A proline in a loop between a strand and a helix marks the site on this target, a DUF1652 domain-containing protein from Pseudomonas. The binder is a 112-residue nanobody. All structures and effects described here are computational predictions, evaluated at the interface rather than measured.

Target sequence: MALNHSEIERLFAKHMPICSCQAKSHDDGTTTLRFTHRDTHDTLTLDAMPDGQLQTERSIQRLCLTLEGEFTSLLARRDAPASRHG

Starting nanobody: EVQLVESGGGLVQAGGSLRLSCVASGITVSNKILAWYRQPPGNERDWVATIVGDSTHYADSVKGRFTVSRDNAKNTLYLQMNSLEPEDTATYYCWDIVRQIWGQGTLVTVSS

Backbone model:
Amino acid sequence: MALNHSEIERLFAKHMPICSCQAKSHDDGTTTLRFTHRDTHDTLTLDAMPDGQLQTERSIQRLCLTLEGEFTSLLARRDAPASRHG
Amino acid sequence: EVQLVESGGGLVQAGGSLRLSCVASGITVSNKILAWYRQPPGNERDWVATIVGDSTHYADSVKGRFTVSRDNAKNTLYLQMNSLEPEDTATYYCWDIVRQIWGQGTLVTVSS
């Protein structure tokens, strides 16, 4: 039983709330995931994510842990307590 | 900057085994979303396998025959390919999904 893309989007938003998620499934067994930072509007697009990674809440939660580490490193320049534009 | 370098390809008879390596520099493989793709001669790239944390995922055509793993001490991603078939003939690429970086590829030819 596979999650539909609305459920996928909700689960990513639940487990990675600093970002919104848009999911677009493809016929080739992959899904494109687009994450948008809610404050900065920076985006990260993961093309061709295998549908097998997106089958359960547990696998999505584990993916979020991996992505949160990536996003924390990339987003730290914009989420620092002091603004870098100042 | 970040680089991925594949190796280990070659000519092998059907039923044989190969292990491909992807050595990373500029990133650590331990916390990355990494994948193997392949491009058969004259065809488009096909997804083969992805590793996310401790989870592994495989295309149906390779499930049970291929295993992806990583060696954090060597900063290397591996693809163990067993029970090779002529249809596995392709250039194999390592791919960092987040950074959208490909390696140069390594050619695997499976002869019958």

Numbering is sequential along each chain, not by antibody convention. Initially, binder Trp47, Thr50 and His57 surround that proline, target Pro50. Binder Ile33 meets a largely nonpolar patch at target Met49, Leu63, Thr66 and Leu67, while binder Lys32 and Arg99 pair with target Glu70. CDR3 lies along target Leu44 to Leu46. Each design is made from and compared with the current lead, beginning with this nanobody.

Changing glycine 53 to glutamine and serine 55 to aspartate, both in CDR2, is predicted to boost binding. Binder Gln53 hydrogen-bonds to target Thr66, where glycine had no stable contact. Ser55 only grazed target Gln53 and Arg62, whereas Asp55 hydrogen-bonds to the former and forms a salt bridge with the latter. Either new side chain may contribute, and this design becomes the lead.

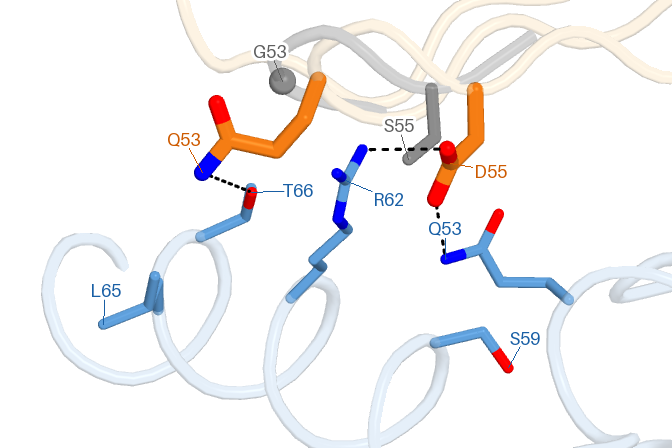
Glycine 53 to glutamine and serine 55 to aspartate near target Gln53, Arg62 and Thr66, with old side chains gray, new ones orange and target residues blue. Dashes in these pictures mark polar contacts in a single prediction; only those that persist from model to model count as bonds in the text.

In CDR3, isoleucine 97 to glutamine with glutamine 100 to lysine ranks higher. Lys100 turns a marginal contact into a hydrogen bond with the backbone of target Thr45 and a salt bridge with Asp47. Gln97 gives up isoleucine's packing against target Leu46, Ala48 and Met49, and binder Val98 loses Leu46. The polar gains plausibly outweigh these losses. Both substitutions are carried forward.

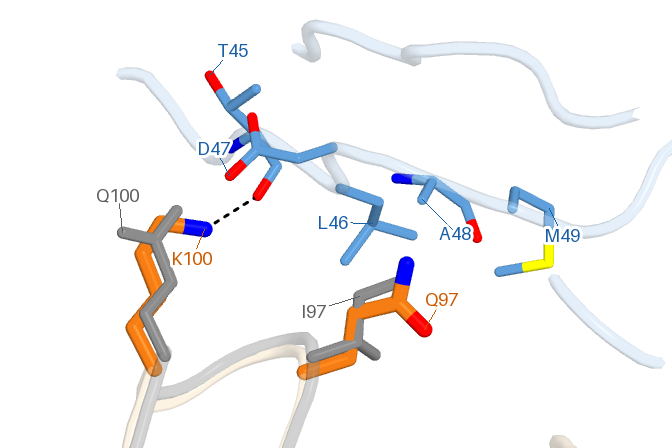
Isoleucine 97 to glutamine and glutamine 100 to lysine beside target Thr45 to Met49.

Asparagine 31 to lysine in CDR1, together with aspartate 55 to serine, ranks lower. Position 31 is peripheral with either side chain. Neutral Ser55 loses the bonds to target Gln53 and Arg62, the likelier cause, and binder Ile33 and Val52 lose contact with target Leu63. The lead stands.

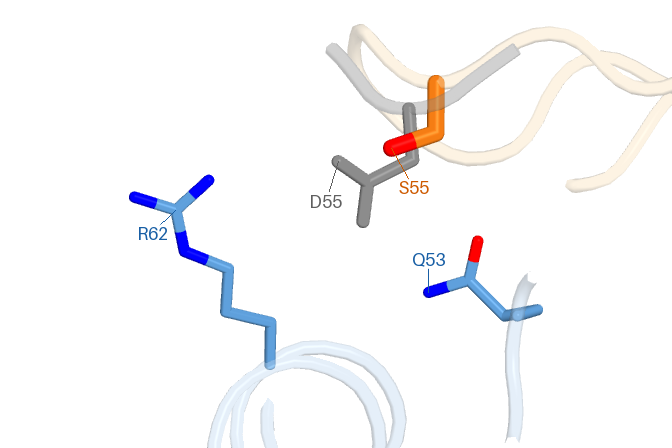
Aspartate 55 to serine near target Gln53 and Arg62.

The ranking is essentially unchanged by lysine 32 to glutamine in CDR1 with glutamine 97 to methionine. Gln32 no longer rests against target Glu70, while nonpolar Met97 settles against Leu46 and Met49, which glutamine only brushed. A loss and a gain may cancel, or both may be minor. Neither substitution is kept.

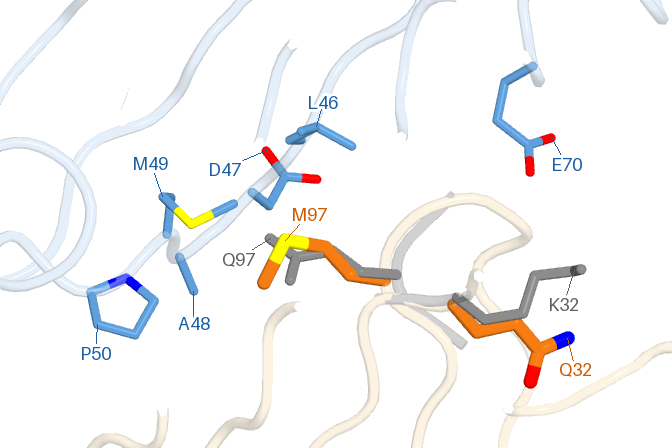
Lysine 32 to glutamine and glutamine 97 to methionine with target Leu46 to Pro50 and Glu70.

Valine 52 to isoleucine in CDR2, combined with aspartate 55 to serine, is predicted to diminish binding. The larger Ile52 trades target Leu63 for Met49, and binder Ile33 loses both. Ser55 again forfeits the bonds to target Gln53 and Arg62, so isoleucine cannot be judged separately. The lead is retained.

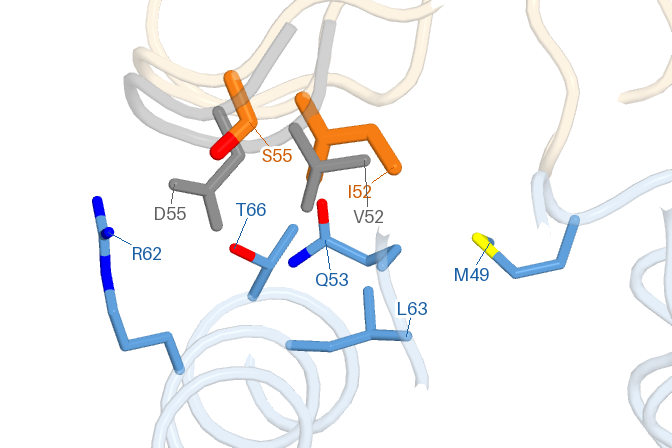
Valine 52 to isoleucine and aspartate 55 to serine near target Met49, Gln53, Arg62 and Leu63.

A design with glutamine 53 to threonine and valine 98 to proline ranks higher. Thr53 preserves the hydrogen bond to target Thr66. Val98 lay against charged target Glu70, whereas Pro98 sits against Leu46 and Leu74, a better match for a nonpolar ring that may also stiffen CDR3. Elsewhere, binder Lys32 regains its salt bridge with Glu70, Val52 reaches target Met49, and Gln97 hydrogen-bonds to the backbone of target Ala48. This becomes the current lead.

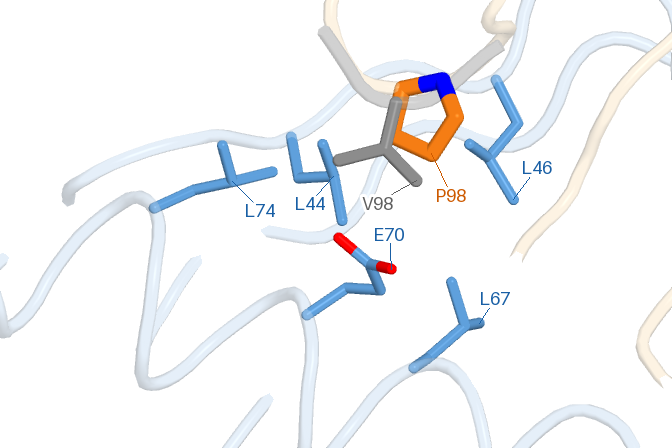
Valine 98 to proline among target Leu44, Leu46, Leu67, Glu70 and Leu74.

Threonine 50 to serine with aspartate 55 to glutamate, both in CDR2, ranks far lower. Lacking threonine's methyl group, Ser50 scarcely reaches target Pro50. The longer Glu55 keeps the salt bridge with Arg62 but bonds to target Ser59 in place of Gln53, and binder Gln97 loses its bond to Ala48. Preserving the charge is not enough in this pair, which is discarded.

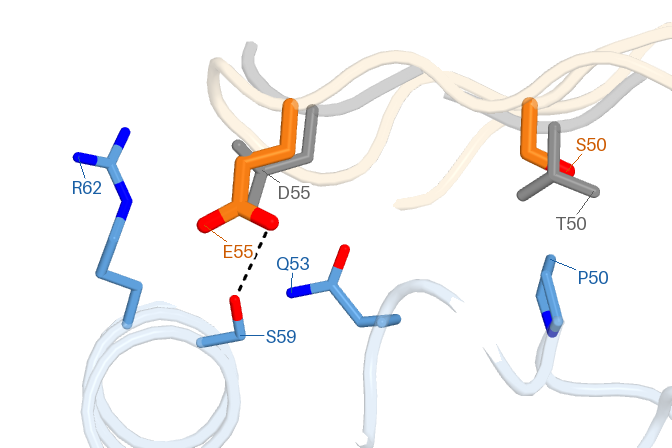
Threonine 50 to serine and aspartate 55 to glutamate near target Pro50, Gln53, Ser59 and Arg62.

Predicted binding diminishes sharply with threonine 50 to isoleucine and, in CDR3, arginine 99 to lysine. Ile50 still meets target Pro50, and Lys99 still pairs with Glu70 but lacks arginine's contact with Leu74. Binder Lys32 also loses its packing against Glu70, and Ile33 its contact with Met49. These conservative substitutions may loosen the surrounding fit, and neither is adopted.

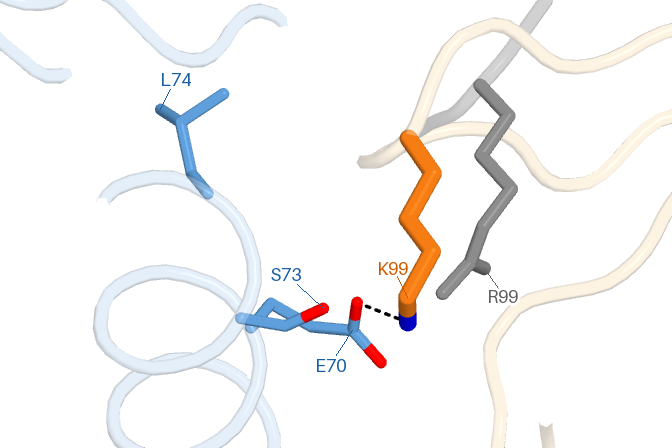
Arginine 99 to lysine near target Glu70, Ser73 and Leu74.

Lysine 32 to phenylalanine with valine 52 to isoleucine ranks much lower. The complex cannot be modelled reliably, so the new contacts are unknown. In the lead, Lys32 pairs with target Glu70, and Val52 fits against Met49 and Gln53. Glutamine at 32 was tolerated in an earlier background, so added bulk may matter more than lost charge. The lead is unchanged.

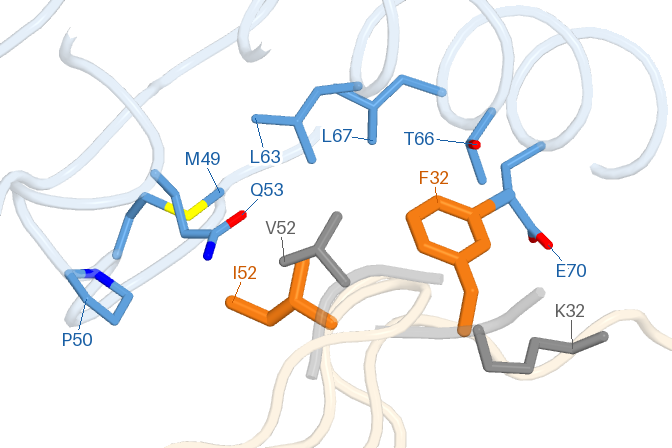
Lysine 32 to phenylalanine and valine 52 to isoleucine with target Met49, Gln53, Leu63 and Glu70.

Arginine 99 to leucine plus lysine 100 to threonine is predicted to diminish binding greatly. No dependable binding mode emerges. The pair removes the positive charges facing target Glu70 and Asp47, which probably helps explain the result, and it is not kept.

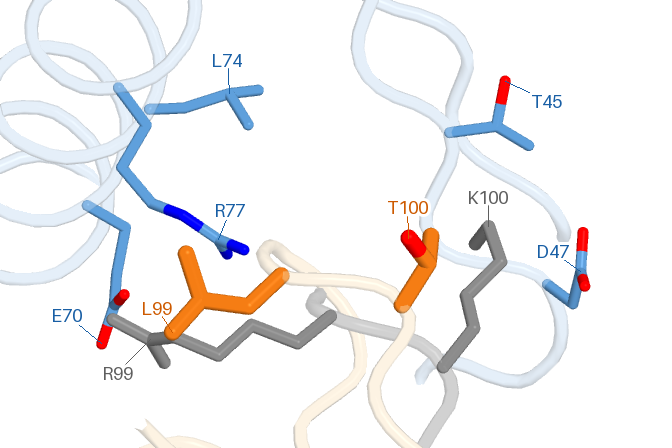
Arginine 99 to leucine and lysine 100 to threonine near target Thr45, Asp47, Glu70 and Leu74.

With valine 52 to alanine and aspartate 55 to lysine, the design ranks far lower and its placement is uncertain. Alanine offers less surface to target Met49 and Gln53, and lysine would set a positive charge near Arg62, where aspartate formed a salt bridge. Either could be responsible, and the lead remains.

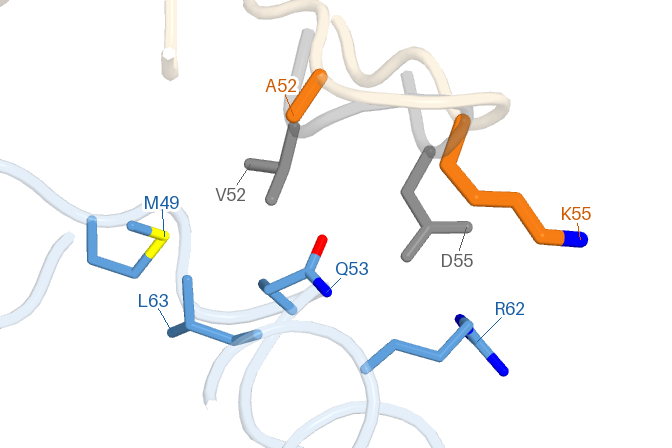
Valine 52 to alanine and aspartate 55 to lysine, laid onto the lead's pose, near target Met49, Gln53, Arg62 and Leu63.

Threonine 50 to methionine with histidine 57 to leucine, in CDR2, also ranks far lower. Leu57 covers target Pro50, Gly52 and Gln53 as histidine did, but cannot hydrogen-bond to Gln53. Met50 extends from Pro50 to target Met49, possibly displacing binder Ile33 and Val52, which both lose that contact. Ile33 gains target Leu67, while Asp55 loses its packing against Gln53. The design is set aside.

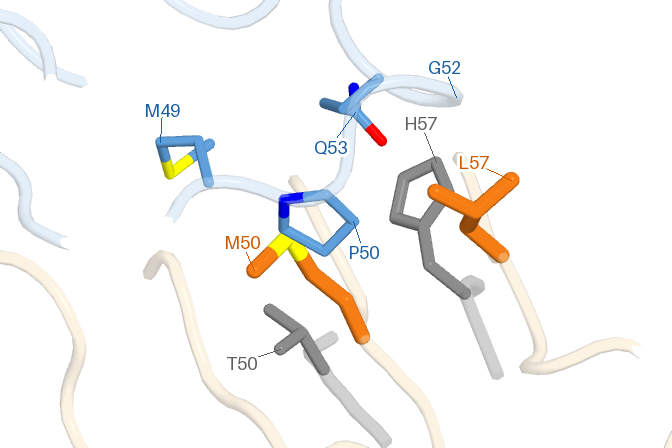
Threonine 50 to methionine and histidine 57 to leucine beside target Met49, Pro50, Gly52 and Gln53.

Threonine 53 to glycine with lysine 100 to glutamine ranks level with the lead. Gly53 loses the hydrogen bond to target Thr66, and Gln100 replaces lysine's bonds to Thr45 and Asp47 with a hydrogen bond to Asp47. Binder Asp55 gains packing against Arg62, Gln97 shifts its backbone bond from Ala48 to Asp47, and Arg99 approaches the like-charged target Arg77. Neither Thr53 nor Lys100 appears indispensable, although the lead keeps both.

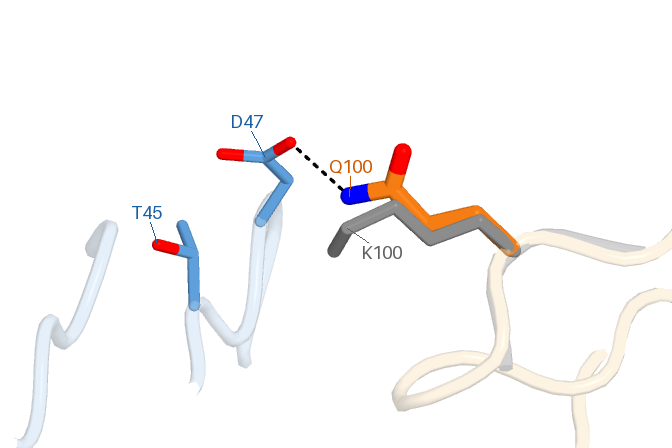
Lysine 100 to glutamine near target Thr45 and Asp47.

Restoring starting residues through aspartate 55 to serine and proline 98 to valine is predicted to diminish binding substantially. Ser55 loses the bonds to target Gln53 and Arg62, and Val98 meets Leu44 and Glu70 instead of Leu46 and Leu74. The drop exceeds those of the earlier Ser55 designs, suggesting that proline contributes too. Both reversions are rejected.

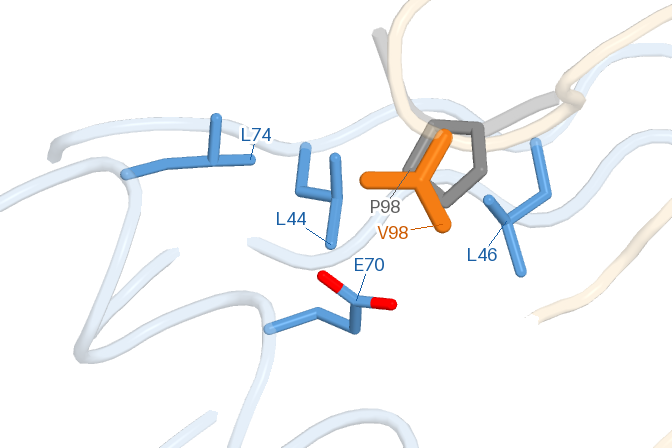
Proline 98 to valine among target Leu44, Leu46, Glu70 and Leu74.

Threonine 50 to phenylalanine with glutamine 97 to serine ranks lower. Phe50 keeps contact with target Pro50, but the short Ser97 loses glutamine's packing against Leu46 and its bond to the Ala48 backbone. Binder Lys32 loses its salt bridge with Glu70 as Ile33 gains Leu67, hinting at a shifted fit. The lead holds.

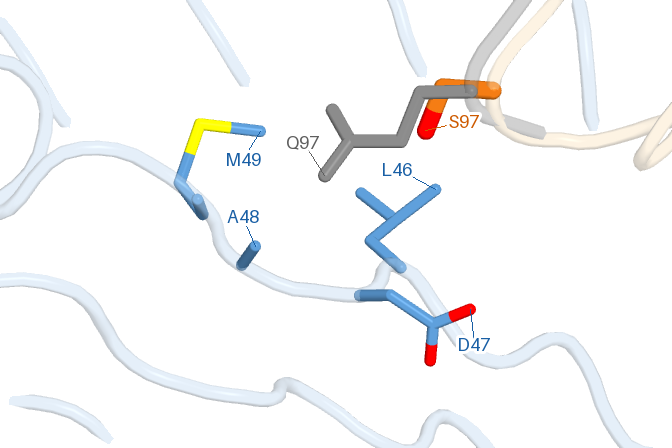
Glutamine 97 to serine beside target Leu46 to Met49.

A much lower ranking follows aspartate 55 to leucine with proline 98 to phenylalanine. The model finds no reliable arrangement. Leucine cannot supply aspartate's polar bonds to target Gln53 and Arg62, and phenylalanine may be too large for proline's place against Leu46 and Leu74. Neither is carried forward.

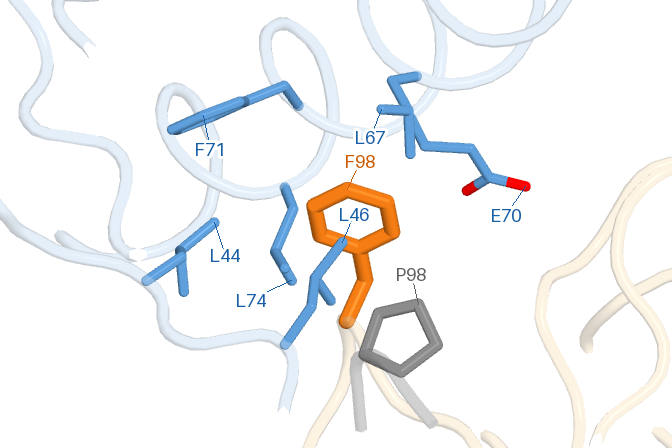
Proline 98 to phenylalanine near target Leu44, Leu46, Phe71 and Leu74.

Threonine 50 to serine with aspartate 55 to phenylalanine is predicted to diminish binding severely, again without a trustworthy complex. The pair trims the side chain facing target Pro50 and puts an uncharged ring where aspartate engaged Gln53 and Arg62, plausibly weakening both contacts. The lead stays.

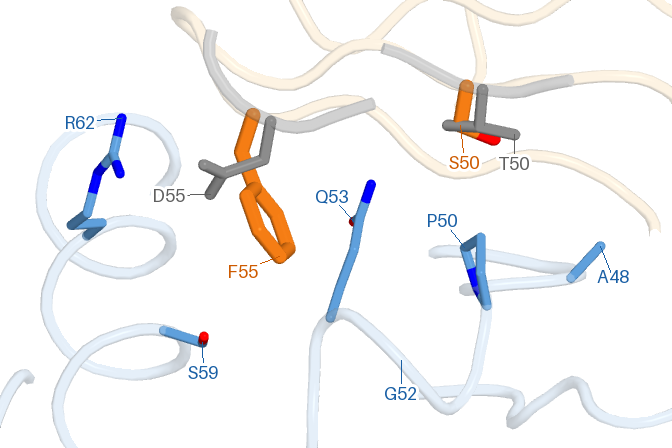
Threonine 50 to serine and aspartate 55 to phenylalanine near target Pro50, Gln53 and Arg62.

The best design overall carries Thr53, Asp55, Gln97, Pro98 and Lys100. It ranks far higher than the starting nanobody, and its interface is predicted with confidence.

Final nanobody: EVQLVESGGGLVQAGGSLRLSCVASGITVSNKILAWYRQPPGNERDWVATIVTDDTHYADSVKGRFTVSRDNAKNTLYLQMNSLEPEDTATYYCWDQPRKIWGQGTLVTVSS

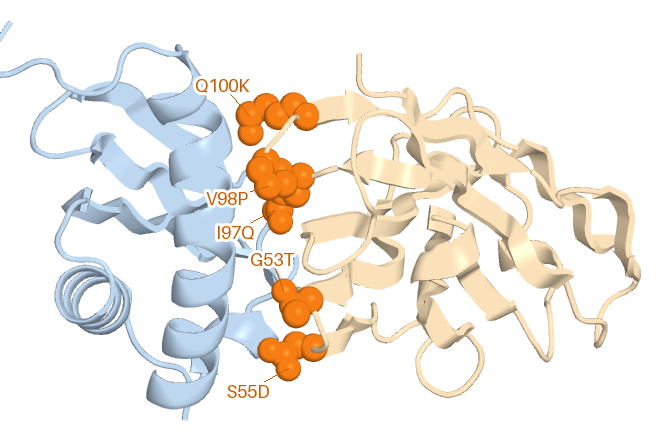
The final complex, with the target pale blue, the binder pale orange and side chains that differ from the start as orange spheres.

Because substitutions come in pairs, individual preferences remain inferences. The predictions most consistently favor a short acidic side chain at binder position 55, engaging both target Gln53 and Arg62, as every design replacing Asp55 ranks lower. Around target Met49, Pro50 and Gln53, they favor modestly sized Thr50 and Val52 with hydrogen-bonding His57, alongside the unvaried Ile33 and Trp47. In CDR3 they favor compact, nonpolar Pro98 against target Leu46 and Leu74, and Arg99 reaching both Glu70 and Leu74, with Lys32 in CDR1 also facing Glu70.

There is more latitude at binder position 53 (threonine or glycine), at 97 (glutamine or methionine, long enough to reach target Leu46) and at 100 (lysine or glutamine, bonding to target Asp47). The predictions argue against neutral or positive residues at 55, resizing 50 or 52, aromatic bulk at 32 or 98, and removing both positive charges from CDR3.